# Fitting an antibody to a bacterial monooxygenase

This site mixes greasy side chains, which favor burial, with charged ones, which give up water reluctantly unless offered a partner. It also includes strands whose backbone can hydrogen-bond. A binder must negotiate all three across one surface.

The target, an antibiotic biosynthesis monooxygenase from Pseudomonadota: MYAVTVLFDIRPEYESNFEARVVRQAAESLDLEPGCRVFDVCRDEDQRNRFFLYEIYDDDDAFRAHLESNHFQAFDDDIRAWVLKKKVWTYRRLRPLG

The starting antibody Fv, numbered sequentially along each chain: VH: QVQLVQSGAEVKKPGASVKVSCKASGYDVTNANFHWVRQAPGQGLEWMGETLPPYIEPTYNEKFKGKATMTRDTSTSTAYMELSSLRSEDTAVYYCTIELKMQDRLQYWGQGTLVTVSS VL: DIVMTQTPLSLSVTPGQPASISCRSSQSLLSFDGDYELEWYLQKPGQSPKLLIYKASNRSSGVPDRFSGSGSGTGFTLKISRVEAEDVGVYYCFQSVQYPYTFGGGTKLEIK

The predicted pose of the binder on its target:
Amino acid sequence: MYAVTVLFDIRPEYESNFEARVVRQAAESLDLEPGCRVFDVCRDEDQRNRFFLYEIYDDDDAFRAHLESNHFQAFDDDIRAWVLKKKVWTYRRLRPLG
Amino acid sequence: QVQLVQSGAEVKKPGASVKVSCKASGYDVTNANFHWVRQAPGQGLEWMGETLPPYIEPTYNEKFKGKATMTRDTSTSTAYMELSSLRSEDTAVYYCTIELKMQDRLQYWGQGTLVTVSS
Amino acid sequence: DIVMTQTPLSLSVTPGQPASISCRSSQSLLSFDGDYELEWYLQKPGQSPKLLIYKASNRSSGVPDRFSGSGSGTGFTLKISRVEAEDVGVYYCFQSVQYPYTFGGGTKLEIK
């Protein structure tokens, strides 16, 4: 499976807006994308403007389908002005298998 | 280690477009970020934007949004930057530089591509 | 946008003497992991930029010990303990703590 990690630094004045919006995006991806298996949203308890996303897709084509979806593009547009910095890394998930 | 080789110098007329290539070798750059940096003649360095891992929309410095289009081809380990509607002010050396996964720094630089826009 | 201000704009140094270059940012460069996202680059005449220092104080691989970086918050310094002829060029500071990433205006170092 294809793992994706995302780190967001968010403008402090939009922390709560981003939390609500990204939690909604996580639910939409899990509900609407057959190839999205995991979409965990974490918020740093000390630096509250920092969010970590852990996403699992069937493969890189499923991740591409996620990025091309209308619901993701709406999310991306909504949050763009709130983002100070974004980092994305991809991995092959070795465990668990299956 | 990582080597970045850019396409050759270009001379263009105002209104034309140019596409600069940057081919990486010596390392798997699938998870790397390609950054583009401009240097006008006799001037300093200016960050233009970055590509993220494949399929993800690039992040542009707002100054260059609409002027520059950044893409990449993972099968050839090549990044591209296209400049549209060229003007004489776009005359500059354009560098590609790469940030490796988890390293948060511009470690490796291409040789630069001079784009000259003159009538 | 974070403005990066370098001083001096240029300096001439006798070989073997120290040099010091200052960079100030309009906001803190502290990242969420406790590091300063401040880098120093050298562009020698006719060459591409080369990374010297990352995270304010870490020397990049192959950079001589005579180069050192320091600073915190909004104020950073690059020091060269003994300038050599090969150190000629333009030095740039750079922040990557938030978009858009920005360079300082550069400091030209020449040999006297």

However plausible, every structure and binding effect here is computed, not measured. Each step edits the working design, the best so far, and is judged against it.

## Heavy-chain CDR-H2 and its surroundings

Step 1. Do heavy-chain Pro53Leu, Tyr55Gly and Ile56Tyr reduce affinity?

Prediction: No, they raise it, and all three carry forward. Tyr56 keeps isoleucine's contacts with target Phe63, Leu67 and Val88 and also reaches Phe72 and Lys86. Leu53 adds target Trp89 to Val88, while Gly55 gives up target Arg64. Fuller coverage of this hydrophobic patch probably outweighs that loss.

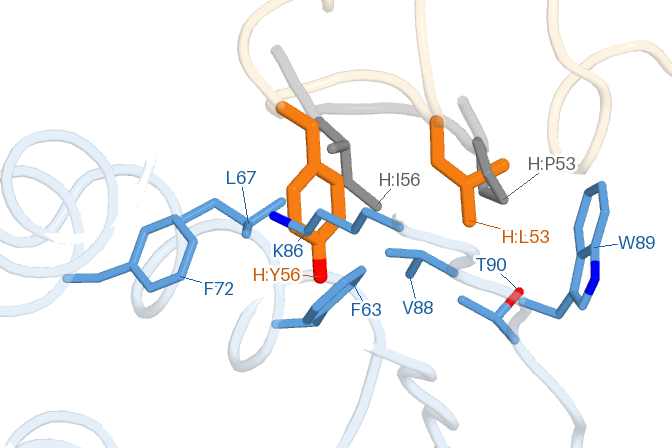
Heavy-chain Ile56Tyr and Pro53Leu by target Phe63, Phe72 and Trp89, with old side chains gray, new ones orange and target residues blue. Dashes in these pictures mark polar contacts in a single prediction; the text follows the consensus of the predictions, so the two can differ.

Step 2. Would one anticipate weaker binding from heavy-chain Gly55Pro with light-chain Phe32Leu, Ser96Ala and Gln98Arg?

Prediction: Yes, much weaker. Pro55 packs against target Leu67, Leu32 trades target Leu7 and Asp44 for Asp9 and Gln47, and Ala96 and Arg98 preserve existing contacts. Small losses at target Trp89 and Val83 hardly explain the drop. Proline may strain the loop, or arginine may suit this lysine-rich surface poorly.

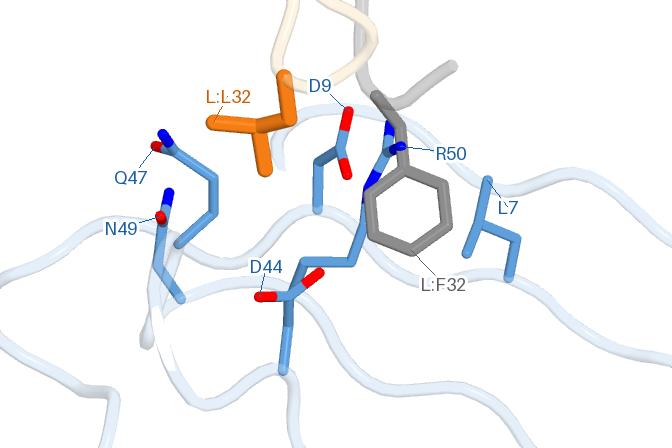
Light-chain Phe32Leu near target Leu7, Asp9, Gln47 and Arg50.

Step 3. Evaluate heavy-chain Ala32Pro with Tyr56Trp: better binder, worse or equivalent?

Prediction: Far worse. Trp56 still covers the hydrophobic patch but loses target Lys86. Pro32 has no stable contact, and neighboring heavy-chain Asn31 loses its hydrogen bond to the backbone of target Thr90. Either a distorted CDR-H1 or the bulkier ring could be responsible.

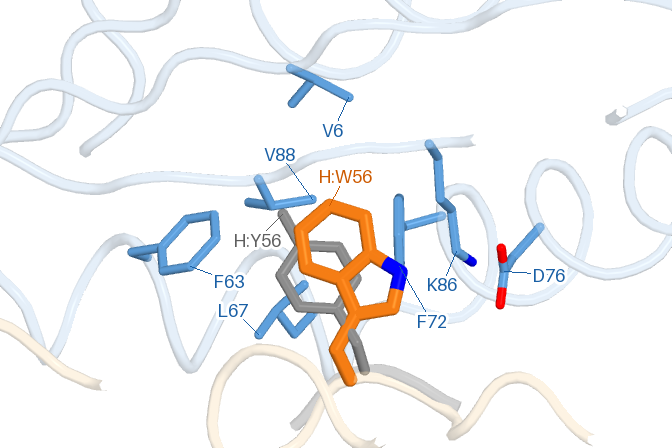
Heavy-chain Tyr56Trp among target Phe63, Leu67, Phe72 and Lys86.

Step 4. Categorise heavy-chain Leu53Ser, Tyr56Lys and Glu57Ile with light-chain Phe32Tyr: affinity-enhancing, reducing or neutral?

Prediction: Strongly reducing. The complex cannot be modelled reliably, so the new contacts are unknown. Replacing two hydrophobic packing residues with a small polar one and a charged one plausibly undermines the CDR-H2 grip.

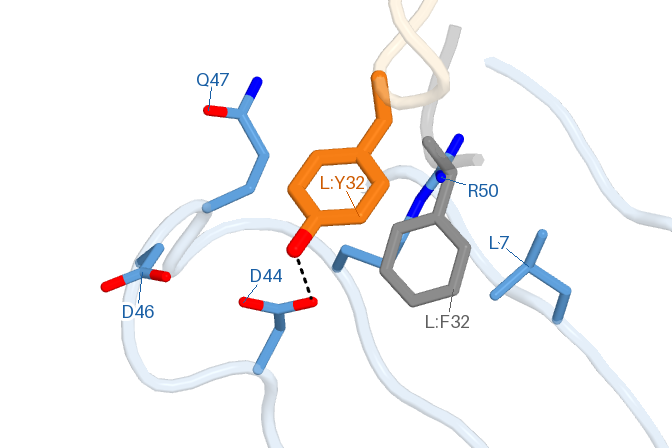
Light-chain Phe32Tyr with target Leu7, Asp44 and Arg50.

## Around the target's lysine-rich strand

Step 5. Suppose light-chain Ser31Glu, Phe32Leu and Tyr99Gly go in. What happens to binding?

Prediction: It falls sharply. Glu31 gains salt bridges to target Arg50 and Lys85, while Leu32 loses target Leu7. In CDR-L3, Gly99 retains the backbone hydrogen bond to target Leu84 but loses tyrosine's packing along Val83, Leu84 and Lys85 and its bond to the Lys86 backbone. New charge pairs apparently cannot compensate.

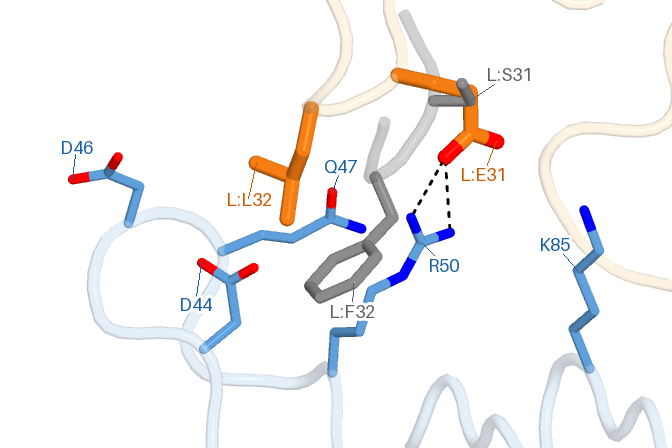
Light-chain Phe32Leu and Ser31Glu near target Arg50 and Lys85, with the old binder overlaid on the new pose.

Step 6. Do heavy-chain Leu53Val and light-chain Tyr99Ser reduce affinity?

Prediction: Yes, they reduce it. Val53 swaps target Trp89 for Phe63, staying in hydrophobic company. Ser99, like glycine, keeps only the backbone bond to target Leu84, which points to the missing ring as the likelier cause.

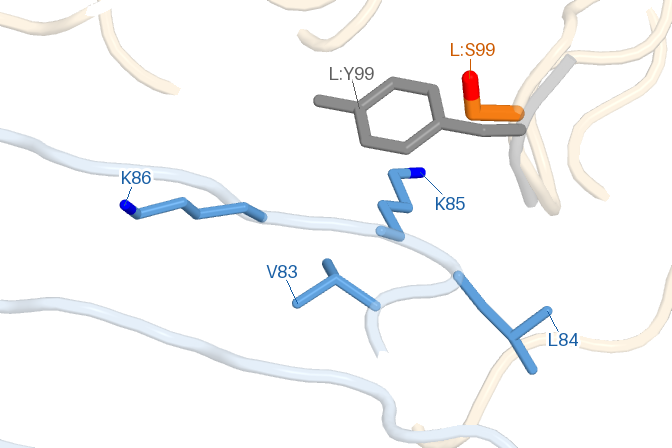
Light-chain Tyr99Ser beside target Val83, Leu84, Lys85 and Lys86.

Step 7. Would one anticipate poorer binding from heavy-chain Glu57Pro and Met102Gly?

Prediction: No, better binding, and both join the working design. Glu57 only grazed target Asp76 and Arg80, whereas Pro57 packs against Phe72 and Asp76. Heavy-chain Leu53 also gains target Phe63 and Thr90. A snugger, stiffer CDR-H2 may be the benefit, although Gly102 gives up most of methionine's contact with target Trp89.

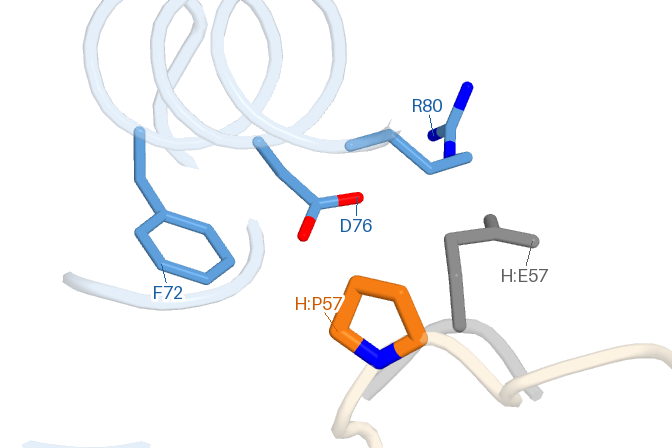
Heavy-chain Glu57Pro near target Phe72, Asp76 and Arg80.

Step 8. Evaluate light-chain Phe32Met, Asp33Glu, Val97Ile and Tyr99Arg: better, worse or equivalent?

Prediction: A far worse binder. Met32 adds target Asp9 and Asn49, Glu33 pairs with target Arg50, and Ile97 stays peripheral. Arg99, despite its length, reproduces none of tyrosine's packing and brings positive charge toward the target's lysines, making it the leading suspect.

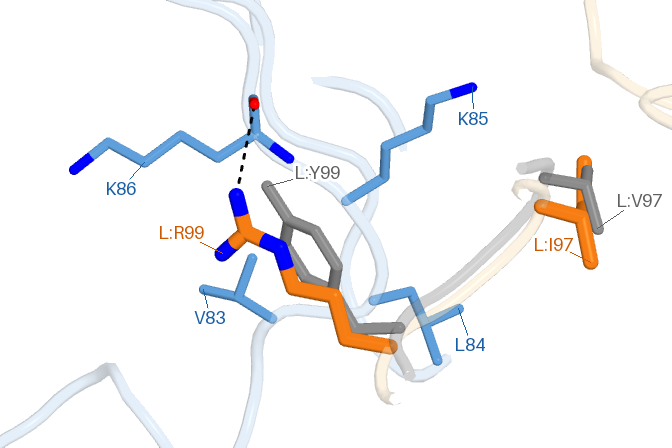
Light-chain Tyr99Arg and Val97Ile along target Val83 to Lys86.

## The hydrophobic patch and its rim

Step 9. Categorise heavy-chain Tyr56His with light-chain Val97Trp: enhancing, reducing or neutral?

Prediction: Affinity-reducing. His56 hydrogen-bonds to target Lys86 but lets go of Phe63, Phe72 and Val88, suggesting that a polar ring suits this patch poorly. Trp97 adds bulk yet only brushes the target.

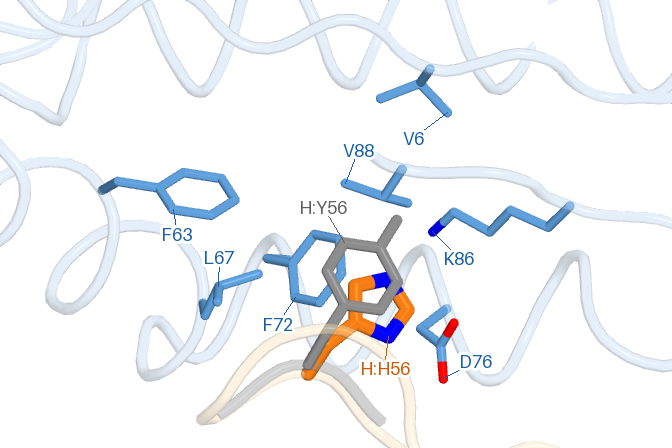
Heavy-chain Tyr56His among target Phe63, Phe72, Lys86 and Val88.

Step 10. With heavy-chain Pro54Tyr and Gly102Met, what happens to binding?

Prediction: It decreases. Tyr54 reaches target Arg64 where proline only skimmed Leu67, and Met102 restores packing against target Trp89. These gains leave the decline unexplained.

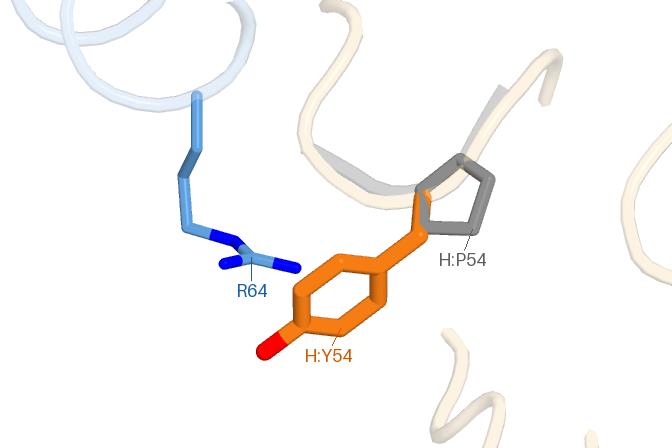
Heavy-chain Pro54Tyr beside target Arg64.

Step 11. Do heavy-chain Tyr56Val and Pro58Ala with light-chain Phe32Leu reduce affinity?

Prediction: No, they leave it about the same, and the working design stands. Val56 holds just target Phe63 and Leu67, position 58 stays clear of the target, and Leu32 adds target Asp9. A small hydrophobe can apparently serve at 56, unless the other edits mask a cost.

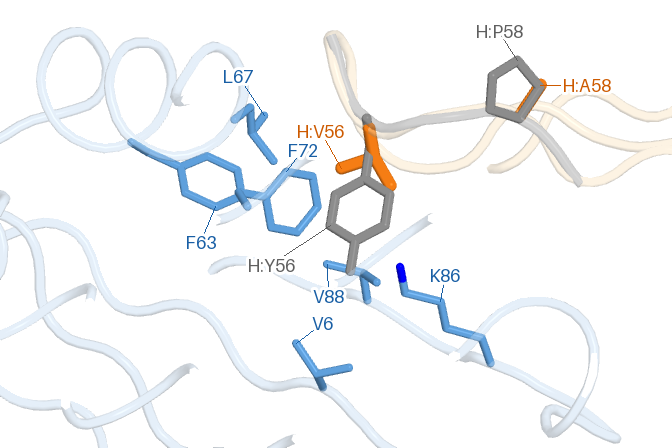
Heavy-chain Tyr56Val and Pro58Ala, with target Phe63, Leu67 and Phe72.

Step 12. Would one anticipate weaker binding from heavy-chain Leu52Phe and Asp104Glu?

Prediction: No, comparable binding, so neither is kept. Phe52 turns glancing contacts with target Lys86 and Val88 into firm packing. In CDR-H3, Glu104 keeps the negative charge but loses the salt bridge to target Lys87. The effects may cancel, or both may be small.

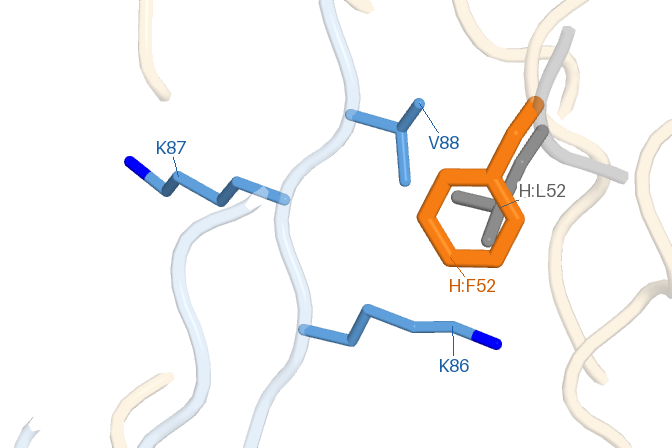
Heavy-chain Leu52Phe beside target Lys86, Lys87 and Val88.

## CDR-H3 and the neighboring loops

Step 13. Evaluate heavy-chain Pro54Val and Gln107Glu with light-chain Phe32Leu and Tyr101Phe: better, worse or equivalent?

Prediction: A better binder, and all four carry forward. Phe101 now packs against target Lys85, Leu32 adds target Asp9, and light-chain Asp33 gains a salt bridge to target Lys87. Val54 remains marginal and Glu107 has no lasting contact. Closer light-chain seating may outweigh contacts lost at target Trp89 and Thr90, though no single edit can claim credit.

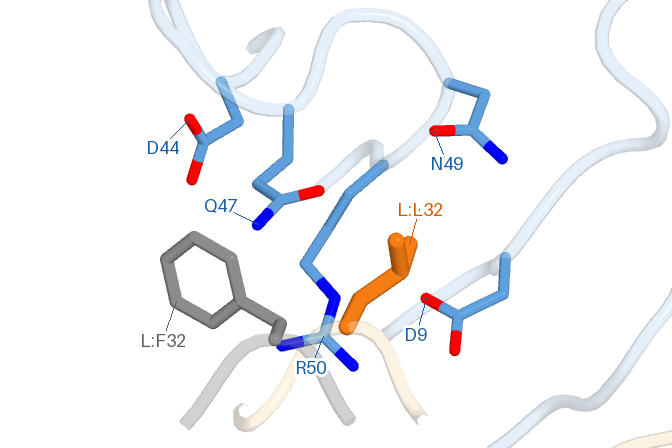
Light-chain Phe32Leu near target Asp9, Gln47 and Arg50.

Step 14. Categorise heavy-chain Asp104Gln with light-chain Leu32Tyr and Gln98Ile: enhancing, reducing or neutral?

Prediction: Strongly reducing. Asp104 bridged target Lys85 and Lys87, whereas neutral Gln104 offers only a hydrogen bond to Lys87, which also loses light-chain Asp33. Tyr32 keeps leucine's partners, and Ile98 loosens from target Leu84. Lost charge pairing is the likeliest cause.

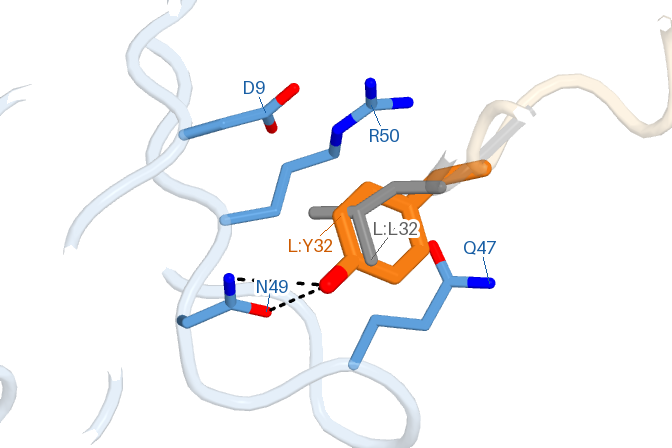
Light-chain Leu32Tyr near target Asp9, Gln47 and Arg50.

Step 15. Introduce heavy-chain Asn31Lys, Leu52Gln, Tyr56Val and Gln103Glu. What happens to binding?

Prediction: It decreases. Lys31 abandons asparagine's contacts with target Trp89 and Thr90, and Val56 again covers less of the patch. Gln52 trades packing for hydrogen bonds to the target backbone at Lys86 and Val88, while Glu103 finds no partner. Since step 11 tolerated Val56, it probably is not the sole cause.

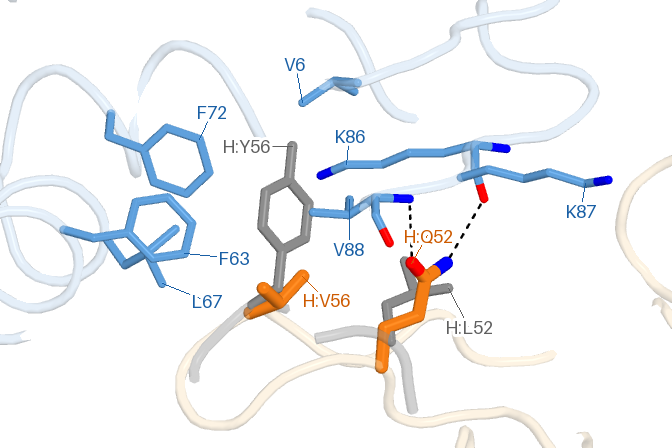
Heavy-chain Tyr56Val and Leu52Gln near target Phe63, Leu67, Lys86 and Val88.

Step 16. Do heavy-chain Asp104Leu and light-chain Tyr99Ile reduce affinity?

Prediction: Yes, greatly. Leu104 rests against target Lys87 but cannot form aspartate's salt bridges, although heavy-chain Glu99 picks one up. Light-chain Ile99 keeps only the backbone bond to target Leu84. Hydrophobicity alone seems insufficient at these positions.

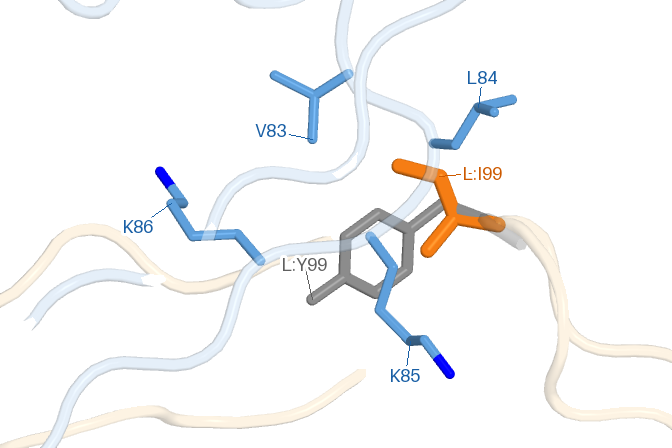
Light-chain Tyr99Ile beside target Val83 to Lys86.

Step 17. Would one anticipate weaker binding from heavy-chain Thr30Gly, Asn31Pro and Asp104Ser with light-chain Tyr99Asp?

Prediction: Yes, far weaker. Gly30 and Pro31 withdraw from target Thr90, and Ser104 forfeits both salt bridges. Asp99 loses tyrosine's packing without pairing with a target lysine, suggesting that acid helps only where the geometry suits it.

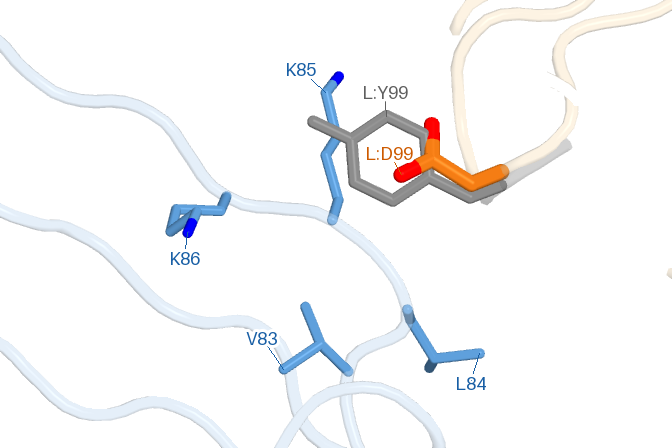
Light-chain Tyr99Asp along target Val83 to Lys86.

Step 18. Evaluate heavy-chain Asn31Leu, Tyr56Ile and Asp104Lys with light-chain Val97Glu: better, worse or equivalent?

Prediction: A much worse binder. Leu31 loses hold of the target, and Ile56 gives up target Phe72 and Lys86. Lys104 reverses the charge facing the target's lysines and loses both bridges, probably costing more than Glu97 recovers by pairing with target Lys85.

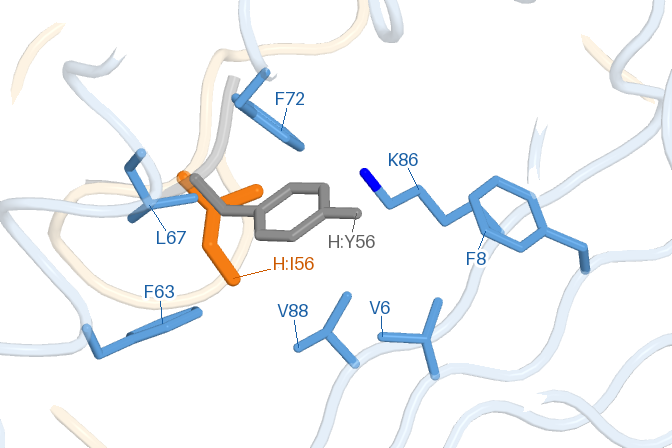
Heavy-chain Tyr56Ile among target Phe63, Leu67, Phe72 and Val88.

## What the target asks of a binder

The best design combines steps 1, 7 and 13. It has a confidently modelled interface and is predicted to bind far better than the starting antibody.

Its sequence: VH: QVQLVQSGAEVKKPGASVKVSCKASGYDVTNANFHWVRQAPGQGLEWMGETLLVGYPPTYNEKFKGKATMTRDTSTSTAYMELSSLRSEDTAVYYCTIELKGQDRLEYWGQGTLVTVSS VL: DIVMTQTPLSLSVTPGQPASISCRSSQSLLSLDGDYELEWYLQKPGQSPKLLIYKASNRSSGVPDRFSGSGSGTGFTLKISRVEAEDVGVYYCFQSVQYPFTFGGGTKLEIK

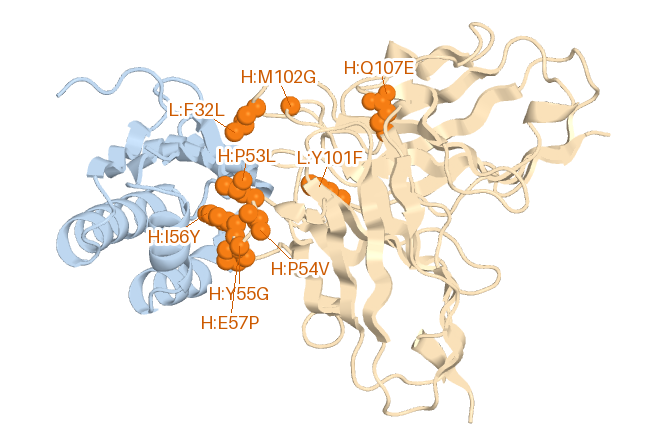
The final complex, with the target pale blue, the binder pale orange and side chains changed from the start as orange spheres.

The predictions favor hydrophobic CDR-H2 side chains against the target's Phe63, Leu67, Phe72 and Val88 patch: heavy-chain Leu53, Tyr56 and Pro57, with valine tolerated at 56 in one setting. Heavy-chain Asn31 and Lys101 cover the adjoining target stretch from Trp89 to Tyr91.

Along target Val83 to Lys87, they favor packing combined with well-placed negative charge. Light-chain Tyr99 lies along the strand and hydrogen-bonds to its backbone, with light-chain Phe101 against target Lys85. Heavy-chain Asp104 pairs with target Lys85 and Lys87, and light-chain Asp33 with target Arg50 and Lys87, while light-chain Leu32 packs beside Arg50.

They disfavor replacing light-chain Tyr99, removing the acid at heavy-chain 104, displacing heavy-chain Asn31, or putting lysine or histidine at heavy-chain 56. Because edits always come in groups, these preferences are inferences, best supported where the same loss recurs.